Supplementary Note: Sequence variants of a nanobody directed at an SRPBCC family protein

The target was an SRPBCC family protein from Bacteroidota, and the sequence used may be one domain of it. All structures and all outcomes described here were computed; nothing was tested at the bench, so each effect on binding is a model's prediction.

Target sequence: MKNETLIITRTFDAPQEQVFNAFSNVEALNAWWGPVQMKNTVISLDFKVGGIFHYKMEGHGQVNYARFLYTEINPFSKLVFRLAFVDEEINIIPPPFPIKFPMEILYDFKFEETNGKTTMTMTGVPVNGTAEEIEGFIGLNESMQQGFGASLDHLETYLKGDVITHP

Starting nanobody, the first baseline (both chains numbered sequentially): QVQLVESGGGLVQPGGRLRLSCAASGFTFSDYSFQWYRQSPGTERELVAAIGWDGGSTDYGDSVKGRFTISRDNAKTTVYLEMNSLKPEDTATYYCSAFRLFNDYWGRGTQVTVSS

Modelled complex:
Amino acid sequence: MKNETLIITRTFDAPQEQVFNAFSNVEALNAWWGPVQMKNTVISLDFKVGGIFHYKMEGHGQVNYARFLYTEINPFSKLVFRLAFVDEEINIIPPPFPIKFPMEILYDFKFEETNGKTTMTMTGVPVNGTAEEIEGFIGLNESMQQGFGASLDHLETYLKGDVITHP
Amino acid sequence: QVQLVESGGGLVQPGGRLRLSCAASGFTFSDYSFQWYRQSPGTERELVAAIGWDGGSTDYGDSVKGRFTISRDNAKTTVYLEMNSLKPEDTATYYCSAFRLFNDYWGRGTQVTVSS
Repeated sequence: MKNETLIITRTFDAPQEQVFNAFSNVEALNAWWGPVQMKNTVISLDFKVGGIFHYKMEGHGQVNYARFLYTEINPFSKLVFRLAFVDEEINIIPPPFPIKFPMEILYDFKFEETNGKTTMTMTGVPVNGTAEEIEGFIGLNESMQQGFGASLDHLETYLKGDVITHP
Repeated sequence: QVQLVESGGGLVQPGGRLRLSCAASGFTFSDYSFQWYRQSPGTERELVAAIGWDGGSTDYGDSVKGRFTISRDNAKTTVYLEMNSLKPEDTATYYCSAFRLFNDYWGRGTQVTVSS
């Protein structure tokens, strides 16, 4: 079996430390992280290995919660975490859509600066998904490319010091 | 090609009723929740009603609760908004949207005008 890994690469006109630190503080995460169609709010951030980033997504008549569980933090070059949808008590729940999808995704972010610009490579792989859940993950690849791409456009705007506007 | 096409708008007297339709094509209808939004000139777009994938989860804006009903017909790939007891403040362009957590689609809107 060849697993389909989600891979997204973006280059930002910003130093590596600045790009990395957009993941490490509440003000930044409130500004840029999450589905662009929703109002995303940091509930809590404990930016350390074994720590939790807990956030709320509100929009389109829905309220959803998710969390990162950090497994590796190498400032300013690497960030690894498990992402899951959760309830308000941070218990993992099934993803809130009708497609079979893995309960957790392992995301690995690598940052490399060249000539004052930072290339970020993000990979995502299912954590212990069933065959049907992995098939759903593969089937949503294009949607995830579009969704993360839009969020990364917000990160680009944030890094420039501009105000992010929602459509 | 993804399309959401609203219809059923028009001019109606206060206290009247209208039924809006949103015909969807180009995507898997049953994967999406649907919403009606409205916008008057000079205001921000506001959520009017939402309906979940299963058709049973509904939500309404406070100003329309009890007067408006959202529904969906998966066989016809169409979402409806039944509007009763219409008021001048309901005058707006009404937009249909389809949402799945990673993306959304929007229609071009249909005008509803409530005036004597």

Variant 1. The mutations F99L + L101I, both in CDR3, gave a far weaker predicted binder than the baseline. In the baseline, F99 lay against target residues Q37, M38, H60 and Q62, while L101 touched P35, F85 and F97. L99 kept only Q37 and H60, and I101 lost P35. Nearby, binder D104 lost its hydrogen bond to H60 and W106 its contact with the same histidine. The smaller, non-aromatic side chain at 99 probably filled its site less well, though the two mutations were not separated. The baseline was unchanged.

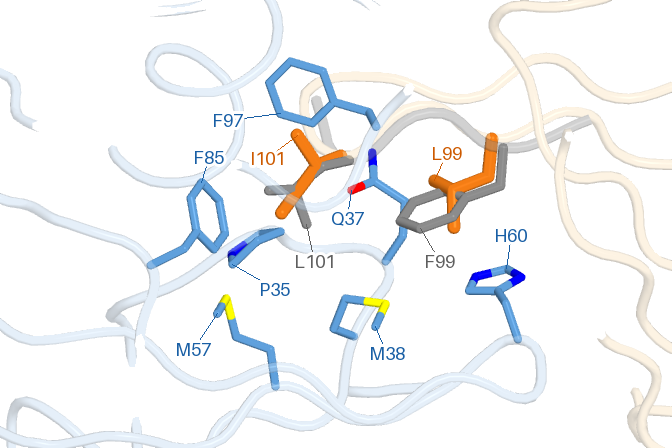
Close-up of F99L + L101I, with the old side chains in gray, the new ones in orange and target residues P35, Q37, M38, M57, H60, F85 and F97 in blue. Only one of the repeated predictions is pictured each time, with dashes for its possible hydrogen bonds; some don't hold up in repeat predictions, and the text doesn't count them.

Variant 2. S33T (CDR1) + F102L (CDR3) scored far below the baseline. S33 had formed a hydrogen bond with target Q62, and F102 had rested against F97, L140, S143 and M144. The model did not place this variant with confidence, so its new contacts cannot be read. Leucine is greasy but lacks an aromatic ring, which may have suited this largely hydrophobic pocket less well; the share due to S33T is unknown. The baseline stayed in place.

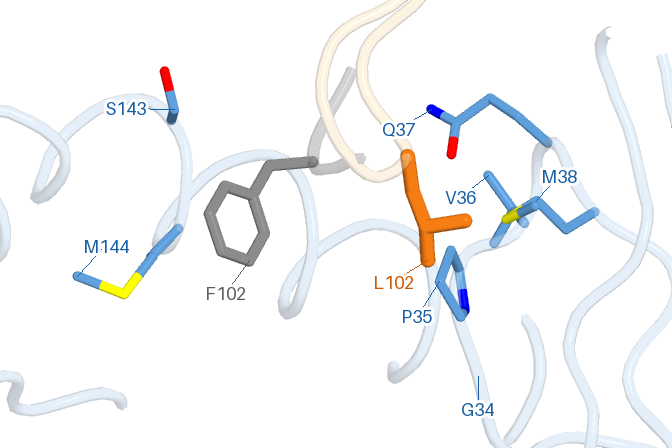
Close-up of F102L, laid onto the earlier design's pose, with target residues G34, P35, V36, Q37, M38, S143 and M144.

Variant 3. F99W + F102Y, again in CDR3, was computed to be strongly unfavorable. The baseline phenylalanines covered two neighboring areas: F99 met Q37, M38, H60 and Q62, and F102 met F97, L140, S143 and M144. Both replacements were aromatic, yet no reliable placement emerged. Tryptophan is considerably bulkier than phenylalanine, so crowding at 99 is one possible reason, but the pair cannot be untangled here. The baseline was retained.

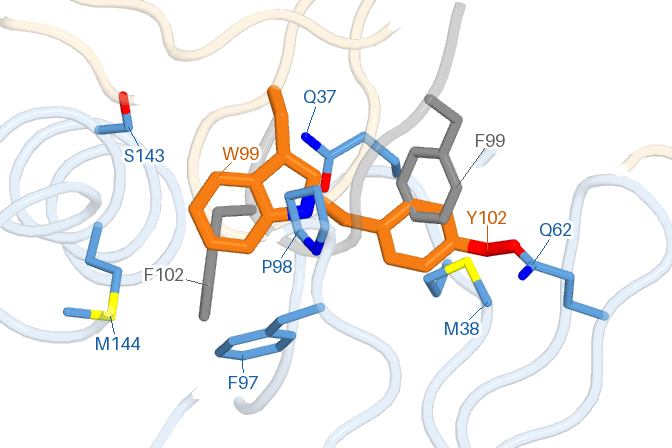
Close-up of F99W + F102Y, with target residues Q37, M38, Q62, F97, P98, S143 and M144.

Variant 4. With W53F (CDR2) + D104S (CDR3), predicted binding was far weaker. W53 had covered target P96, F97 and P98, a run of hydrophobic loop residues, while D104 had touched Q37 and formed a hydrogen bond with H60. The variant's pose was too uncertain to show what replaced these contacts. Phenylalanine offers a smaller aromatic surface than tryptophan, and serine lacks aspartate's negative charge; either loss could have contributed. Neither mutation was kept.

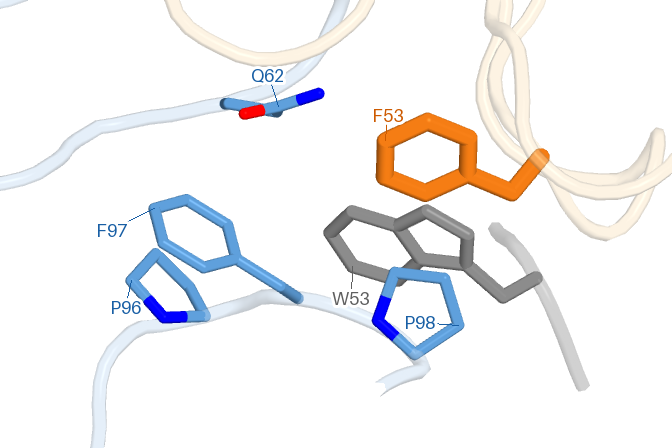
Close-up of W53F, with target residues Q62, P96, F97 and P98.

Variant 5. F99P + R100K, adjacent in CDR3, made a far poorer predicted binder. F99 had its usual four partners, Q37, M38, H60 and Q62, and R100 touched I99 and formed a hydrogen bond with S143. The model could not settle on a trustworthy arrangement for the new residues. Proline removes the aromatic ring and stiffens the backbone, a plausible source of trouble in a loop, whereas lysine at least preserves the positive charge. The baseline did not change.

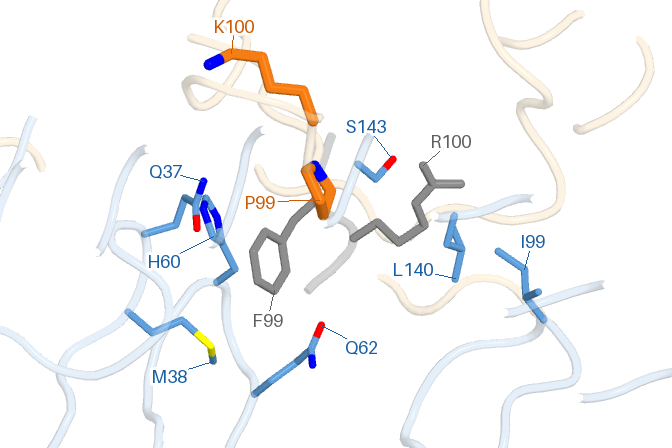
Close-up of F99P + R100K, laid onto the earlier design's pose, with target residues Q37, M38, H60, Q62, I99, L140 and S143.

Variant 6. R100F + L101F, in the middle of CDR3, scored above the baseline. R100 had touched I99 and hydrogen-bonded to S143; F100 gave up that bond but met F97, P98, I99 and L140. L101 had reached P35, F85 and F97, whereas F101 met F97, L140, S143, M144 and the target's own F101. Binder F102 also gained P35 and G147 while losing S143, D31 shifted to P98, and W53 lost P96. Two large hydrophobic rings probably matched this greasy surface better than the original pair, but their effects were not separated. Both mutations were carried forward into the new baseline.

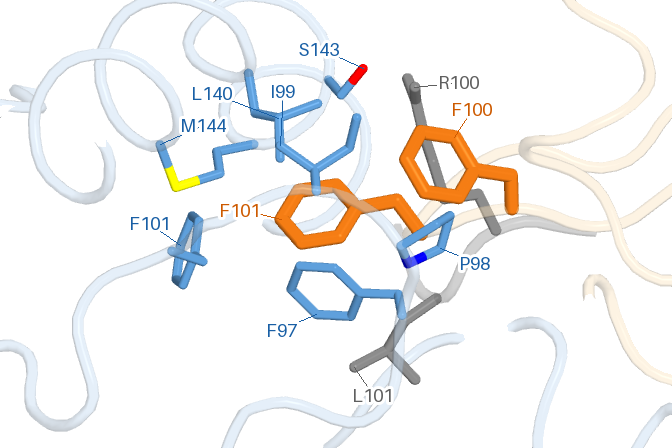
Close-up of R100F + L101F, with target residues F97, P98, I99, F101, L140, S143 and M144.

Variant 7. D31Y (CDR1) + G52K (CDR2) was computed to be favorable, with stronger predicted binding than the baseline. D31 had touched only P98; Y31 touched both P98 and I99. G52 had no steady contact with the target, while K52 lay against Q62. Replacing a charged side chain with an aromatic one plausibly suited the proline and isoleucine, and lysine added a polar neighbor for glutamine. The gain belongs to the pair, and both mutations joined the baseline.

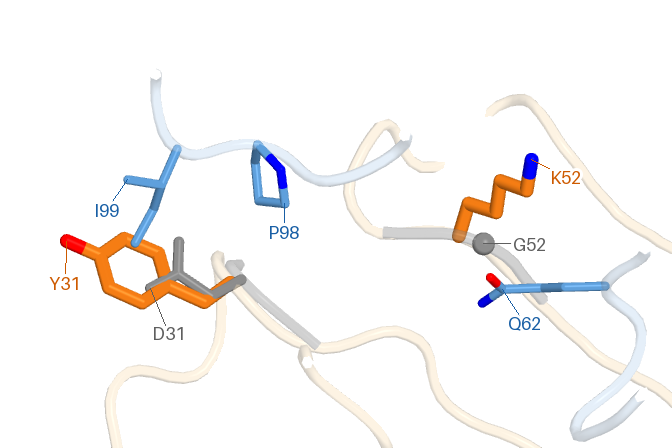
Close-up of D31Y + G52K, with target residues Q62, P98 and I99.

Variant 8. F99T + F101L, in CDR3, fell far below the baseline. T99 formed a hydrogen bond with H60 and touched it, but the contacts of F99 with Q37, M38 and Q62 disappeared. L101 kept F97 and L140 and lost S143, M144 and target F101. Binder W106 also came away from H60. The likely lesson is that one new hydrogen bond did not make up for the lost aromatic surface. The baseline stood.

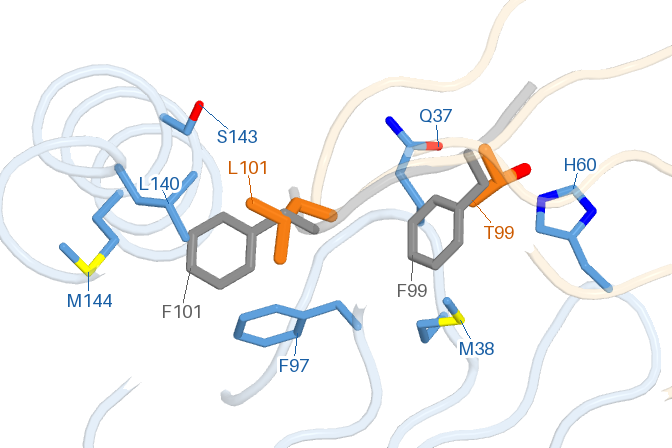
Close-up of F99T + F101L, with target residues Q37, M38, H60, F97, L140, S143 and M144.

Variant 9. K52H (CDR2) + F99E (CDR3) was a much poorer predicted binder than the baseline. H52 made only slight contact with Q62, which K52 had touched more firmly. E99 retained H60 but lost Q37, M38 and Q62, and S33 lost its hydrogen bond to Q62. Binder F102 gained F97. A charged side chain is a poor replacement for a ring lying partly against methionine, which may explain much of the drop. The baseline was kept.

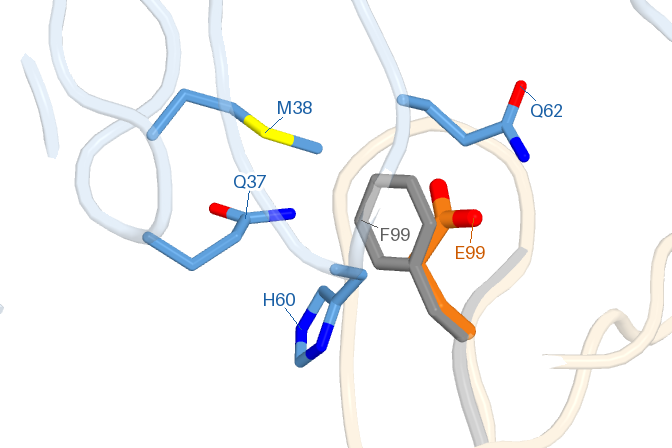
Close-up of F99E, with target residues Q37, M38, H60 and Q62.

Variant 10. For S33T (CDR1) + W53N (CDR2), predicted binding was weaker. T33 preserved the hydrogen bond to Q62 that S33 had made. At 53, however, asparagine touched only P98, where tryptophan had covered P96, F97 and P98. K52 also lost its contact with Q62. The small polar side chain probably served the hydrophobic loop less well than the large aromatic one, although S33T may have played a part. Neither mutation was adopted.

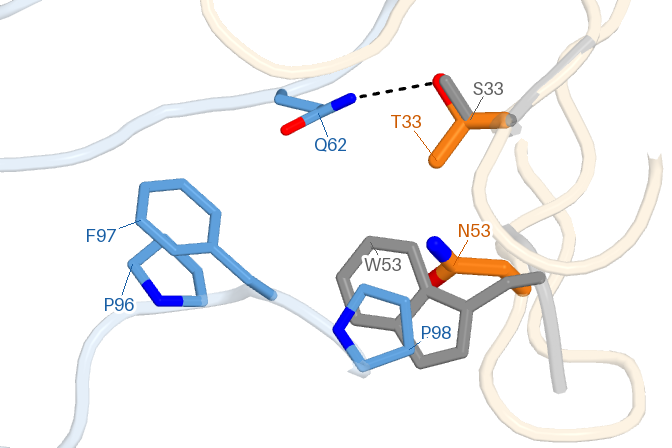
Close-up of S33T + W53N, with target residues Q62, P96, F97 and P98.

Variant 11. F34M (CDR1) + N103T (CDR3) scored better than the baseline. Neither position was a major contact: residue 34 had no steady target contact before or after, and residue 103 only grazed Q37 and S143 in both designs. K52 even lost its contact with Q62. The listed contacts therefore do not explain the improvement, and the two mutations cannot be ranked against each other. Both were carried forward, together with Y31, K52, F100 and F101.

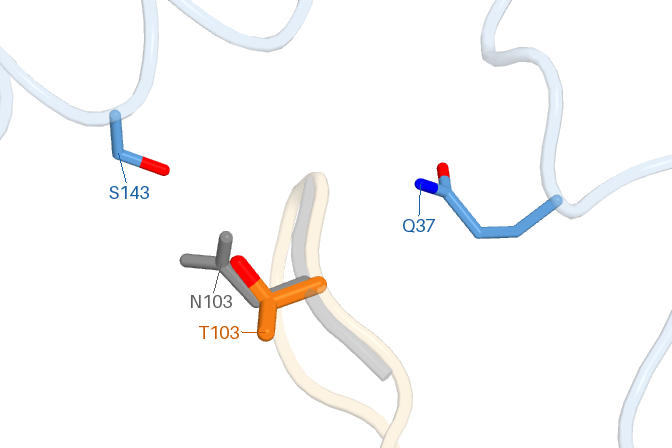
Close-up of N103T, with target residues Q37 and S143.

Variant 12. T103I + D104K, adjacent in CDR3, was computed to be highly unfavorable. I103 kept a slight contact with S143 but not with Q37. K104 still touched Q37 and H60 and still hydrogen-bonded to H60, as D104 had. Around them, Q35 lost its hydrogen bond to H60, F100 lost I99, and W106 lost H60. Since the contacts at 104 survived, the reversal of charge from negative to positive is a possible cause. The baseline remained as it was.

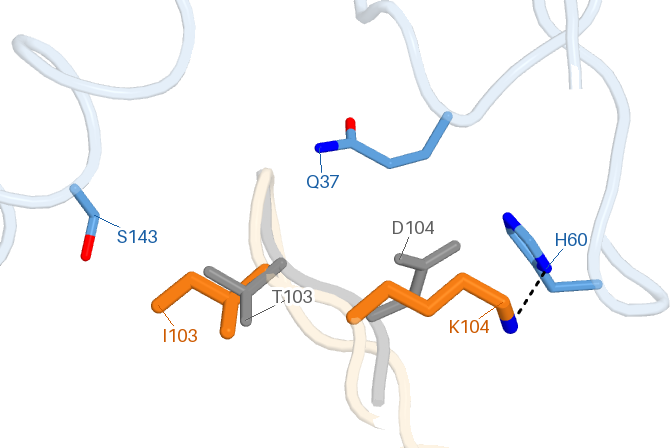
Close-up of T103I + D104K, with target residues Q37, H60 and S143.

Variant 13. Combining F99V + D104K in CDR3 produced a far weaker predicted binder. The baseline F99 touched Q37, M38, H60 and Q62; D104 touched Q37 and H60 and formed a hydrogen bond with the histidine. No dependable pose was obtained, so the fate of those contacts is unknown. Valine is much smaller than phenylalanine and has no ring, and lysine again reversed the charge, so both changes are suspects. Neither was retained.

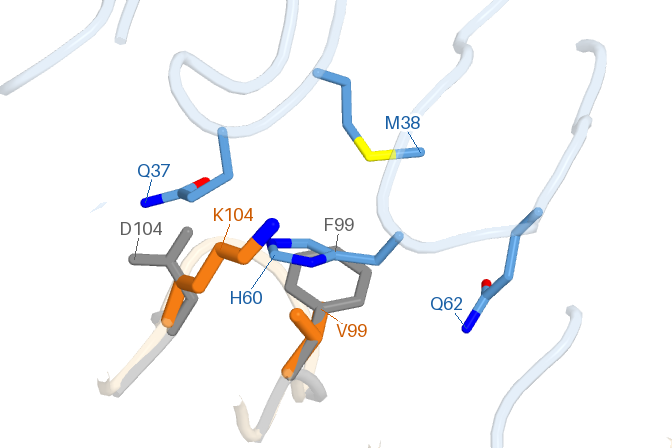
Close-up of F99V + D104K, laid onto the earlier design's pose, with target residues Q37, M38, H60 and Q62.

Variant 14. W53D (CDR2) + F99M (CDR3) ranked far below the baseline. D53 held on to P98 alone, losing P96 and F97. M99 kept Q37, M38 and H60 and lost only Q62, while D104 lost part of its contact with H60. A small charged residue facing prolines and phenylalanine is an unfavorable exchange for tryptophan, which probably contributed; how much the methionine cost was not resolved. The baseline was unaltered.

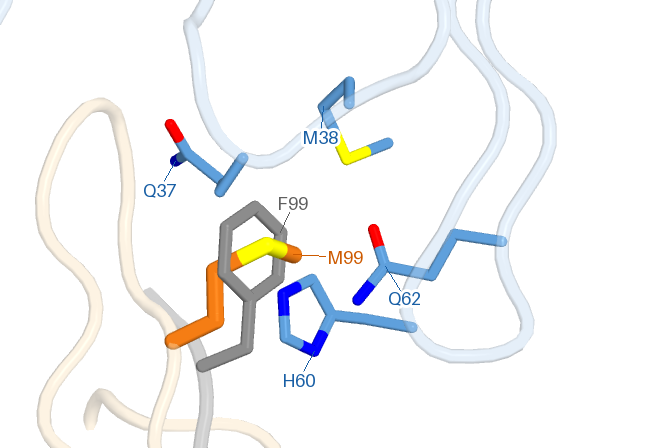
Close-up of F99M, with target residues Q37, M38, H60 and Q62.

Variant 15. Y31M (CDR1) + A50E (CDR2) left predicted binding far weaker. M31 kept P98 and I99 and added L140, so its own contacts did not suffer. A50 had lightly touched H60 and G61, and E50 had no steady contact. S33 lost its hydrogen bond to Q62, and Q35 lost all its contacts with H60, although binder F101 gained P35, M57 and F85. The bulk and charge of glutamate may have disturbed the neighboring polar contacts. The baseline carried on unchanged.

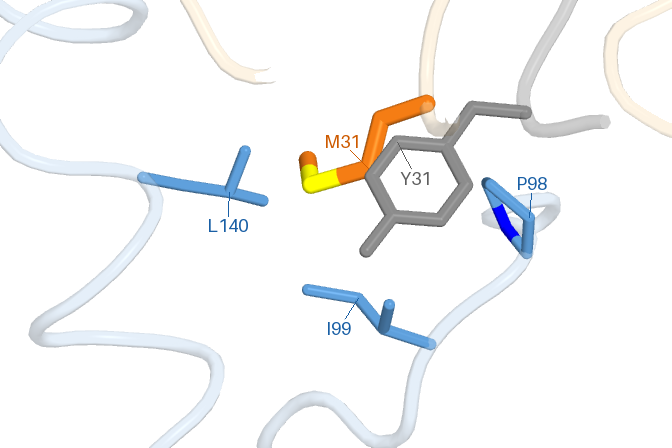
Close-up of Y31M, with target residues P98, I99 and L140.

Variant 16. Y31D (CDR1) + F101P (CDR3) was a far poorer predicted binder than the baseline. D31 kept P98 but lost I99. P101 touched only F97, where binder F101 had also met L140, S143, M144 and target F101. F100 lost P98, and F102 exchanged P35 for S143. The loss of a large aromatic side chain at 101 is a reasonable explanation, but the return to aspartate at 31 was tested alongside it. Both mutations were dropped.

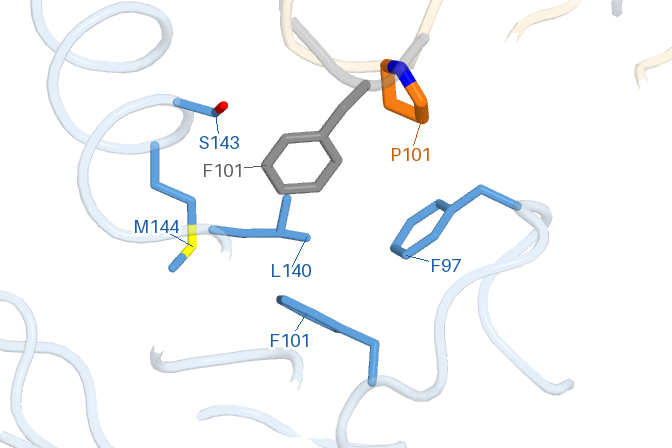
Close-up of F101P, with target residues F97, F101, L140, S143 and M144.

Variant 17. Y31T (CDR1) + F102Y (CDR3) scored level with the baseline. T31 kept P98 but not I99, and W53 lost P96. Y102 reproduced the contacts of F102 with P35, M144 and G147, and the hydrogen bond from the backbone of residue 102 to Q37 persisted. The added hydroxyl brought no new listed contact, so tyrosine appeared tolerable here. With no predicted gain, the baseline was not replaced.

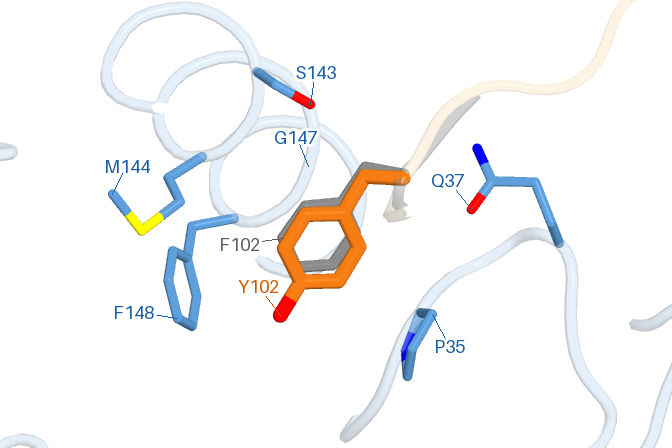
Close-up of F102Y, with target residues P35, Q37, S143, M144, G147 and F148.

Variant 18. S30G (CDR1) + A50G (CDR2) gave weaker predicted binding. Residue 30 skimmed P98 both before and after, while G50 lost the light contact of A50 with H60 and G61. These are small differences and do not fully account for the result; extra backbone flexibility from two glycines is one possibility. The baseline was left intact.

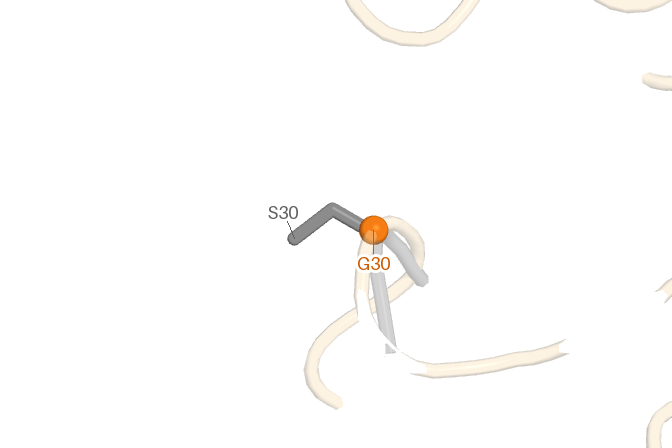
Close-up of S30G, with no target residue close enough to be drawn.

The best design overall was therefore the baseline set by variant 11. It carried D31Y, F34M, G52K, R100F, L101F and N103T relative to the starting nanobody, and was predicted to bind far more strongly, with a confidently modelled interface.

Final nanobody: QVQLVESGGGLVQPGGRLRLSCAASGFTFSYYSMQWYRQSPGTERELVAAIKWDGGSTDYGDSVKGRFTISRDNAKTTVYLEMNSLKPEDTATYYCSAFFFFTDYWGRGTQVTVSS

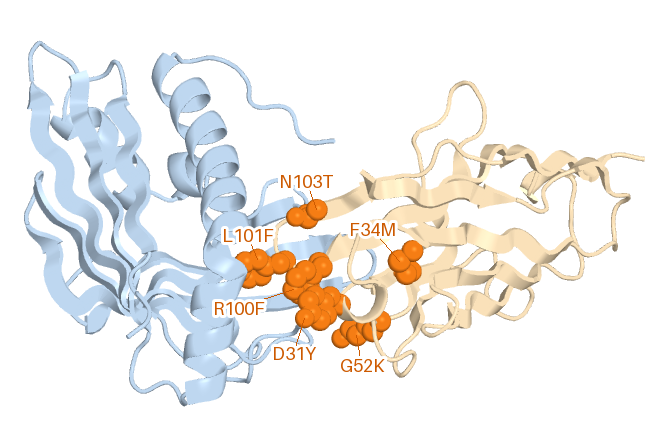
The whole final complex, with the target in pale blue, the binder in pale orange and the side chains that differ from the start as orange spheres.

Taken together, the predictions favor a binder that presents a cluster of aromatic side chains to this target. Binder F100, F101 and F102 covered a hydrophobic area built from target P35, F97, P98, I99, F101, L140 and M144, with S143 and G147 at hand. At 101, phenylalanine was favored; the variants with isoleucine, leucine or proline there all fared much worse, each alongside another mutation. At 102, leucine appeared in a poor variant, while tyrosine appeared in one poor variant and one neutral one, so it remains a plausible alternative.

Position 99 called most consistently for phenylalanine, against Q37, M38, H60 and Q62. Leucine, tryptophan, proline, threonine, glutamate, valine and methionine all featured in far weaker variants, though never alone. At 53, tryptophan against P96, F97 and P98 was favored over phenylalanine, asparagine and aspartate, with the same reservation.

Around H60, the polar contacts of Q35, Y37 and D104 are worth preserving, as is the hydrogen bond from S33 to Q62. Position 104 appeared to want its aspartate: serine and lysine both occurred only in far weaker variants. Position 31 was more forgiving, since tyrosine came with a gain and threonine with no change. Glutamate or glycine at 50 is best avoided until tested singly. The benefit of M34 and T103 has no clear contact-based explanation, a reminder that residues outside the main interface can also matter to the predictions.